# Mutating a nanobody against a Tistrella DUF4164 protein

The starting design was a nanobody modelled against a largely helical surface of a DUF4164 domain-containing protein from Tistrella. All structures and binding effects described here were calculated, and none was measured.

Target sequence: MDTSSSHDQIAKKLQDVGAMLEMQARKLHDDGNEGGALSRDQQELHDAYRALKTRLEDGVRDLAAFDREVDRLEERVTAWMGQVETRPASRPSRS

Starting nanobody: QVQLQESGGGLVQPGGSLRLSCAASGFTISDYIMYWVRQAPEKGLEWVSTILSSNGRTYYKDSVKGRFTVSRDNAKNTLYLQMNSLKPEDAAQYYCARNSDEDPSIYYRGQGTQVTVSS

Predicted structure:
């Protein structure tokens, strides 16, 4: 098996995850929803992303295990994306 | 130059179906994450669906899951969104989008195509 090819595929997947994070983070900022639970979740996801990115660049001991870590981050990011919605036109009457 | 052109929108009754197309030029659609996003008049831009470049996995906003299907035809360099069981809340201008190369927080999109769901 070509280890270089597997590394490149995992790197591309991680890049996709990062791109999704950046798109939705921009949306949170543009909608004025910074500073809430979703913004805290976003910071945690970015930290996890940067940690995986650094480990991949530094060299990975177990590529299969790393691939599973990237898959799990992908799942977390997509679940978070489903929670990051455009602010609805109707608002609660409180505040 | 990256260009995206959406089409296939129209007027449908609740429960109806539409298939949106997004013709891409200036890049190979399978090399990039592609998104469907939408914008209704009193709302900002809302993420609808994603198809990953790396493995072709698809993801959906919870409110459309099971009703919408994103796909691509690499030979035609075209992205699709099959929308079934349409609801009034799905009415919006729909855009396909791709992250920019230099700043992934910025993205290209086309002019959009209007979906109207009449009761």

Residues are numbered sequentially along each chain, without an antibody numbering scheme. In CDR1, nanobody D31, I33 and Y35 met target K12, D16, M20 and M23. In CDR2, S53 and S54 hydrogen-bonded to target D16, while L52, R57 and Y59 reached a second helical stretch bearing target D71, E74 and T78. CDR3 lay along target A19, E22, M23 and R26. The framework also took part, with L45 at target K27 and W47 against target M81 and G82. Every mutation below was made in the nanobody, and each variant was compared with the current lead, initially this design.

1. I33V shortened a CDR1 side chain that rested against target D16. The result was a large predicted gain, and the variant became the current lead. V33 kept the contact, and nanobody N99 now settled against target A19. Removing one methyl group may have let the neighboring loops sit closer to the helix.

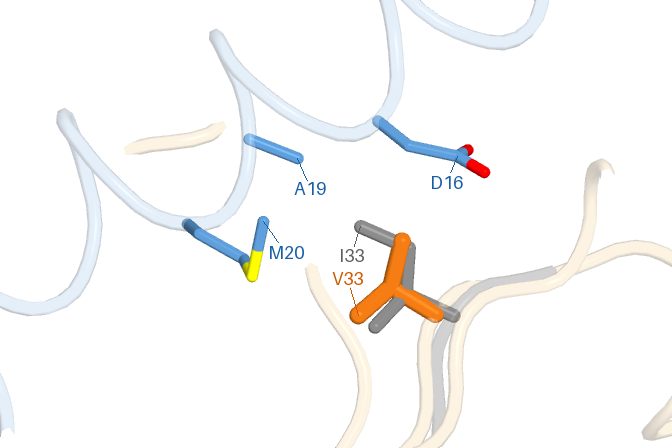
I33V near target D16, A19 and M20, with the old side chain in gray, the new one in orange and target residues in blue. These views use one predicted model apiece and draw its polar contacts as dashes; the discussion ignores those that don't recur across predictions.

2. N55L/Y107D changed a CDR2 asparagine that grazed target K13 and E74, and a CDR3 tyrosine that lay against target M23. The calculation strongly disfavored the pair. L55 and D107 only brushed the target, while the backbone hydrogen bond from nanobody L45 to target K27 and the packing of N99 against target A19 disappeared. Aspartate is a poor partner for methionine and may have loosened this edge, though neither mutation was tested alone.

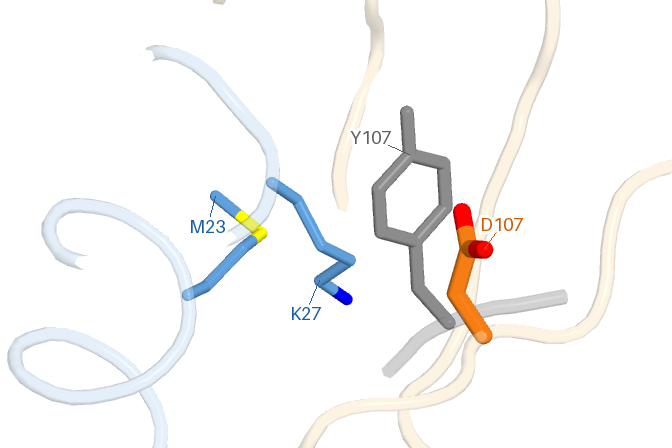
Y107D with target M23 and K27.

3. P104F put an aromatic ring in place of a CDR3 proline that touched target E22. A large predicted loss followed. The nanobody could not be placed reliably, so there were no contacts to explain the result.

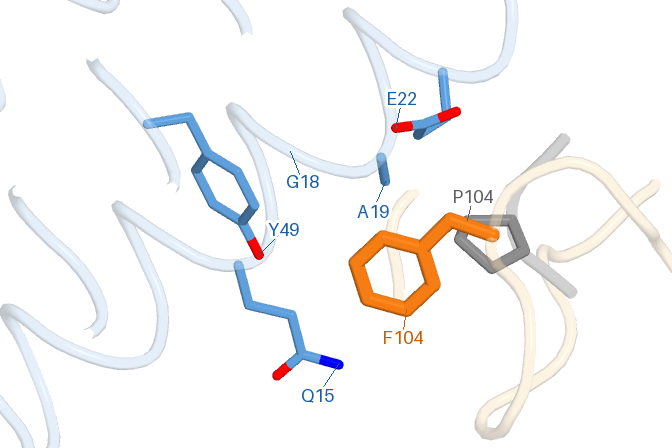
P104F among target Q15, G18, A19 and E22.

4. V33I/S54K restored the isoleucine beside target D16 and replaced a CDR2 serine that lay against target K12 and K13, bonding to D16 through both backbone and side chain. This variant was heavily disfavored by the calculation, and its binding mode was uncertain. Undoing the earlier gain probably hurt, and a lysine beside two target lysines may have added repulsion.

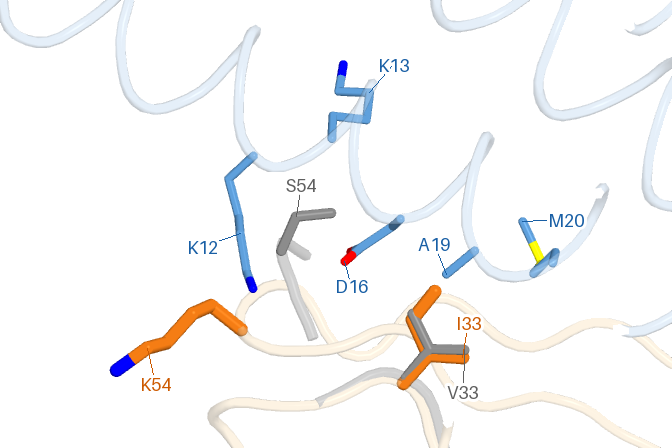
V33I/S54K laid onto the earlier design's pose, near target K12, K13 and D16.

5. S54T added a methyl group to the same serine, the hydrogen-bonding partner of target D16. It brought a predicted loss. T54 still touched target K12, and nanobody R57 gained packing against target E74, but both bonds from position 54 to target D16 were gone. The branched side chain probably could not adopt serine's geometry.

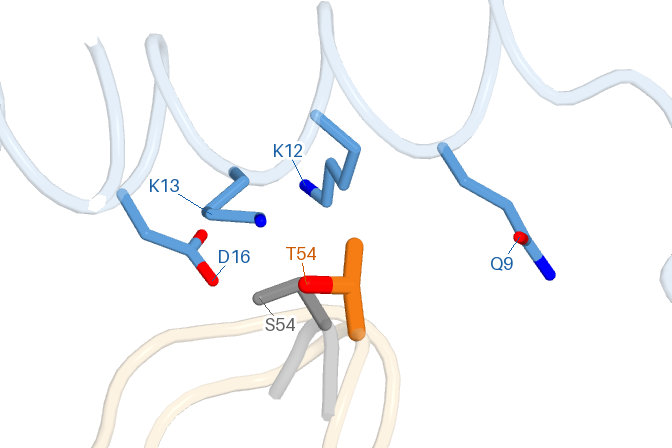
S54T with target Q9, K12, K13 and D16.

6. S54N/N99M altered that serine along with a CDR3 asparagine that touched target A19 and hydrogen-bonded to its backbone. The predicted loss was large, and no dependable arrangement of the complex emerged. Both mutations lengthened short hydrogen-bonding side chains, and either could have disturbed the fit.

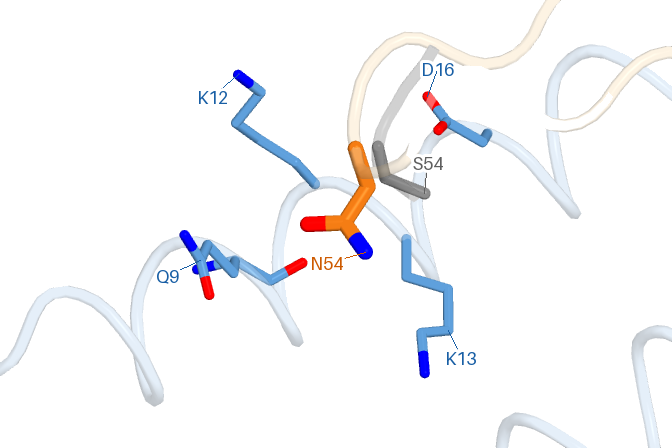
S54N beside target K12, K13 and D16.

7. R57T removed a CDR2 arginine that formed salt bridges with target D71 and E74, close to the like charge of target K13. The calculation disfavored it. T57 scarcely reached target E74, suggesting that the salt bridges had been worth more than any relief from repulsion.

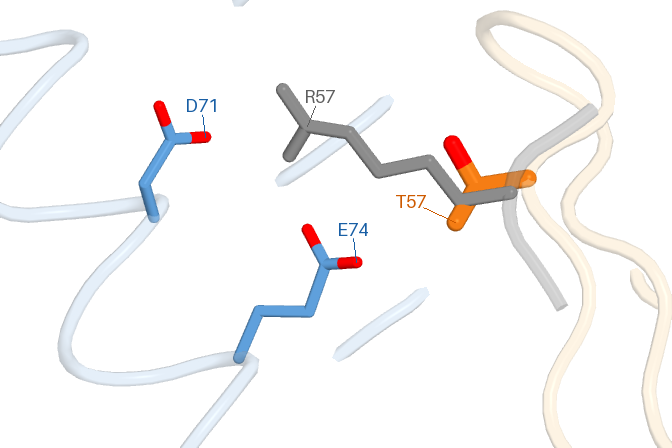
R57T with target D71 and E74.

8. A97I/N99L changed two CDR3 residues, an alanine in faint contact with target M23 and the asparagine bonded to the backbone of target A19. Together they gave a large predicted loss, with no trustworthy placement. Leucine's side chain cannot make that hydrogen bond, and isoleucine may have crowded the base of the loop, but their effects could not be separated.

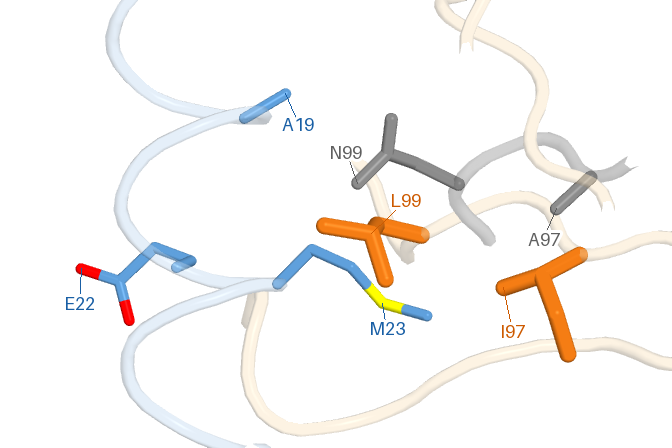
A97I/N99L near target A19, E22 and M23.

9. S54G/Y107F removed the serine side chain bonded to target D16 and the hydroxyl of the tyrosine against target M23. The outcome was a predicted loss. G54 made no lasting contact and F107 only skimmed target S93 and S95, although nanobody R57 gained packing against target E74. As with S54T, losing the bonds to target D16 was a plausible contributor.

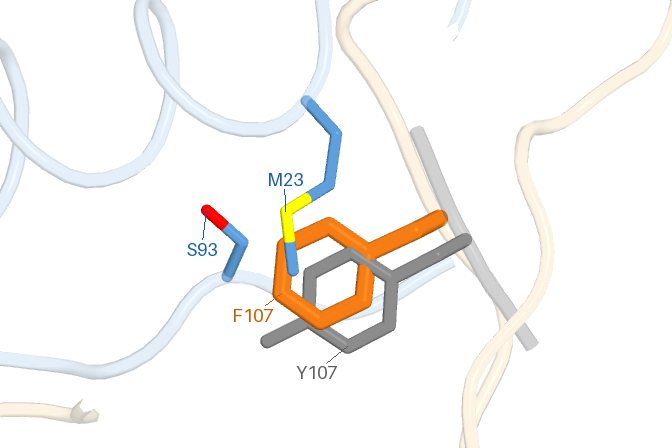
Y107F with target M23 and S93.

10. R57G/Y59F replaced the arginine paired with target D71 and E74, and a CDR2 tyrosine that hydrogen-bonded to target E74 and leaned on T78. The calculation strongly disfavored this combination. The nanobody adopted a different pose, with G57 holding no steady contact and F59 against target M20. Removing two polar links to target E74 at once probably released CDR2 from that helix.

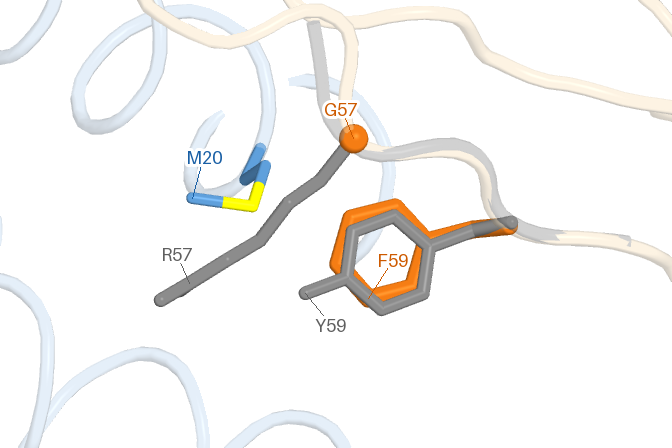
R57G/Y59F near target M20, with the old binder laid onto the new pose.

11. Y35V/S105Y exchanged a CDR3 serine against target R26 and a CDR1 tyrosine that touched target M20, M23 and M81 while bonding to the backbone of A19 and M20. A large loss was predicted, and the model settled on no reliable complex. Valine could hardly fill the tyrosine's place among the methionines, though added bulk at nanobody position 105 may also have mattered.

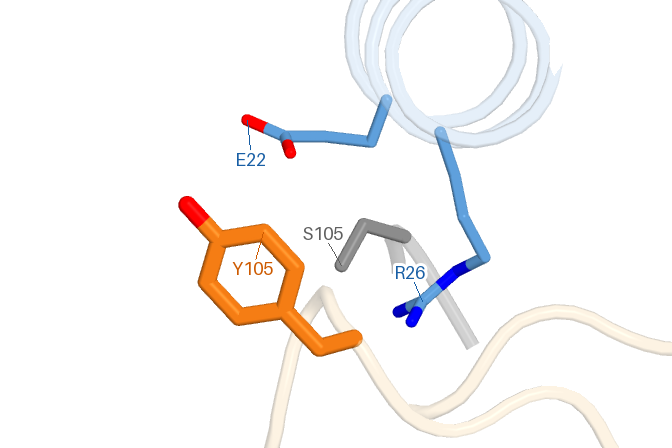
S105Y beside target E22 and R26.

12. P104Y returned to the proline resting on target E22. It was disfavored by the calculation, though less severely than P104F. Y104 hydrogen-bonded to target Q15 and lay against A19 and E22, so the contacts did not explain the loss. A richer set of contacts need not mean better predicted binding.

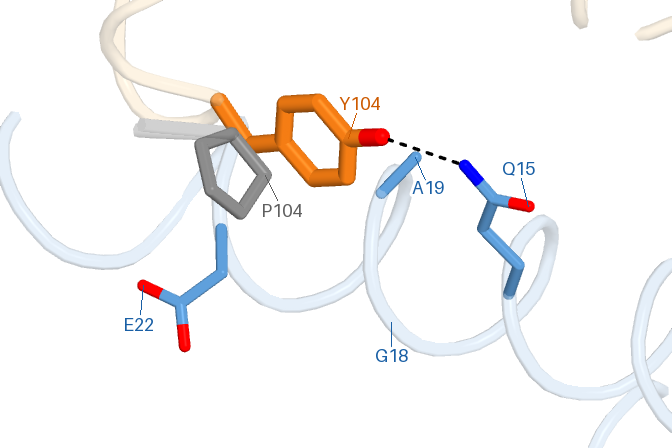
P104Y with target Q15, G18, A19 and E22.

13. R57K/E102D made charge-preserving swaps at the arginine bridging target D71 and E74 and at a CDR3 glutamate with no persistent target contact. Predicted binding was essentially unchanged, and the current lead stayed. K57 kept a salt bridge to target E74, while D102 remained unengaged. A positive charge reaching that target glutamate seemed to supply much of what arginine offered.

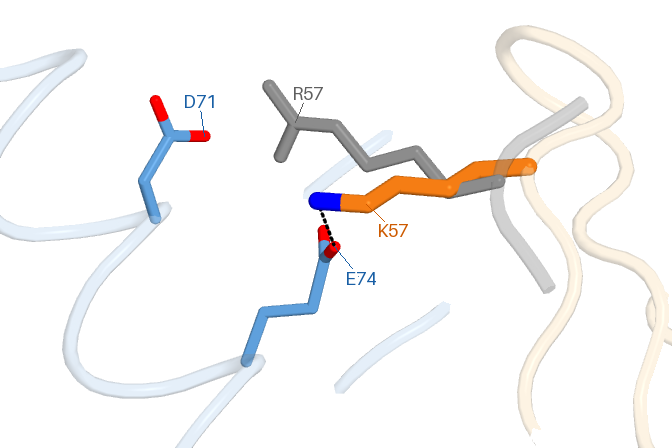
R57K near target D71 and E74.

14. R57I placed a branched hydrophobic residue at the same salt-bridging position. This produced a large predicted loss. I57 found no stable partner on the target. It fared worse than threonine had, perhaps because a wholly nonpolar side chain suited the acidic patch even less.

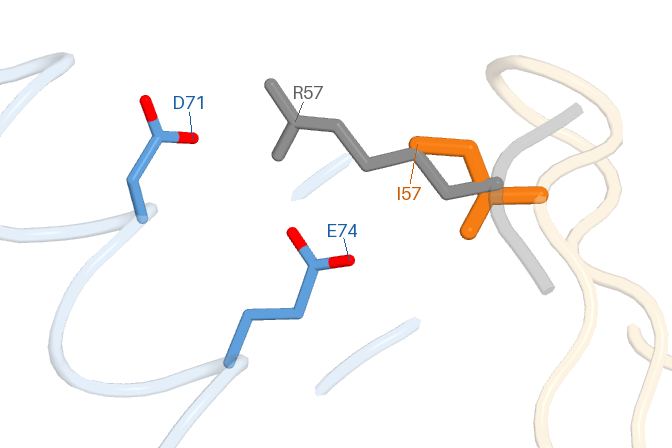
R57I with target D71 and E74.

15. Y59H/P104F changed the tyrosine that bonded to target E74 and touched T78, together with the proline on target E22. The calculation strongly favored the pair, and both joined I33V in the current lead. H59 hydrogen-bonded to target E74 and T78 while keeping its packing, and F104 spread across target Q15, A19 and E22. Since P104F alone had been a large predicted loss, histidine made the difference in that background, possibly by anchoring CDR2 more firmly. Whether Y59H would have helped alone was not tested.

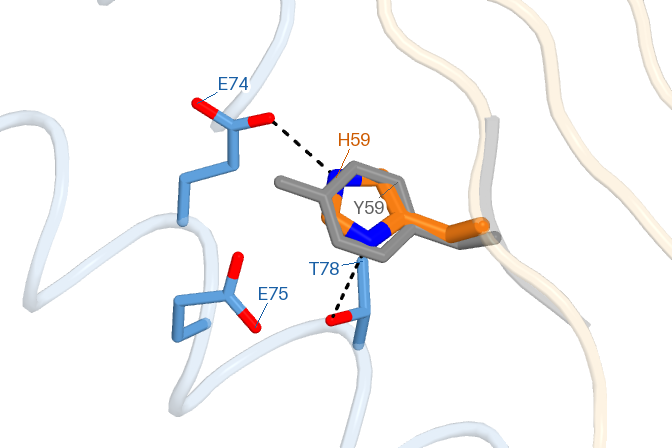
Y59H beside target E74, E75 and T78.

16. R57I/H59Y replaced the arginine paired with target D71 and E74 and reverted the histidine bonded to target E74 and T78. The predicted loss was large, leaving the pose uncertain. This agreed with earlier variants, in which both I57 and the pairing of Y59 with F104 had been strongly disfavored.

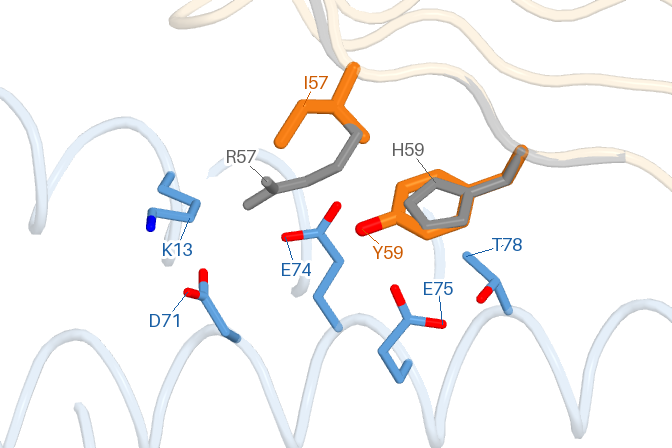
R57I/H59Y laid onto the earlier design's pose, near target D71, E74 and T78.

17. R57T/N99V altered the same arginine and the asparagine bonded to the backbone of target A19. It was strongly disfavored by the calculation. The nanobody shifted, with T57 just grazing target E74 and V99 lying against target A19 and M23. The new hydrophobic contact apparently could not repay the missing salt bridges and hydrogen bond.

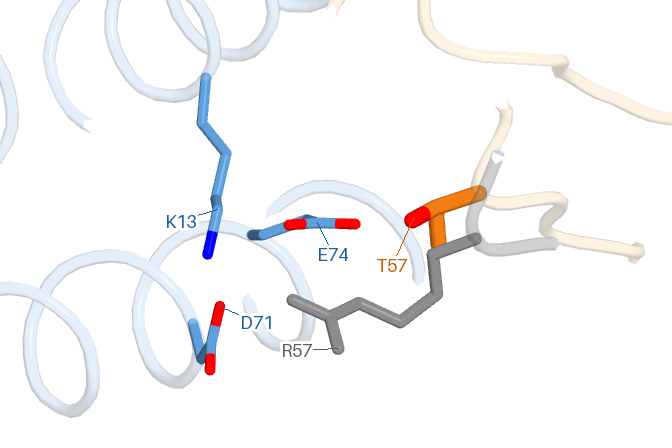
R57T among target K13, D71 and E74.

18. S105N/I106T changed adjacent CDR3 residues, a serine resting against target R26 and an isoleucine that only brushed it. The variant showed a predicted gain and became the current lead. N105 made a backbone hydrogen bond to target R26, while T106 stayed peripheral. Elsewhere, nanobody L52 lost its packing against target E74, F104 lost its packing against target A19, and S53 lost its side-chain bond to target D16. The new bond and a more polar loop edge may have outweighed these losses, but neither mutation could be credited alone.

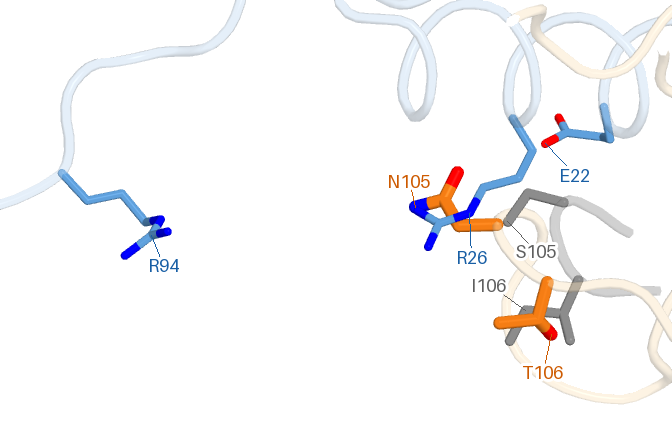
S105N/I106T with target E22, R26 and R94.

The best design overall was variant 18, which carried I33V/Y59H/P104F/S105N/I106T. It showed a large predicted gain over the start, and its interface was modelled with confidence.

Final nanobody: QVQLQESGGGLVQPGGSLRLSCAASGFTISDYVMYWVRQAPEKGLEWVSTILSSNGRTHYKDSVKGRFTVSRDNAKNTLYLQMNSLKPEDAAQYYCARNSDEDFNTYYRGQGTQVTVSS

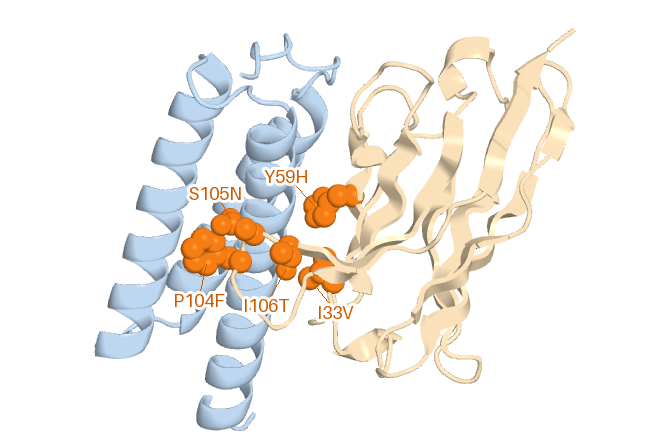
The whole final complex, with the target in pale blue, the nanobody in pale orange and side chains that differ from the start as orange spheres.

Against this target, the predictions favored polar anchors on two acidic sites, with aromatic packing on the nearby methionines. Target D16 was best served by serine at nanobody position 54, with a compact valine at 33. The patch at target D71 and E74 called for a long, positive side chain at nanobody position 57, arginine or probably lysine. Histidine at nanobody position 59 suited target E74 and T78 when paired with F104.

Nanobody Y35 and Y107 covered the target methionines and N99 bonded to the backbone of target A19. All three appeared worth keeping, although they were changed only in double mutants. Near target R26, the polar nanobody pair N105 and T106 was favored. The predictions argued against uncharged residues at nanobody position 57, replacing the serine at 54, hydrophobic substitutes at 99, and an aromatic ring at 104 while 59 remained tyrosine.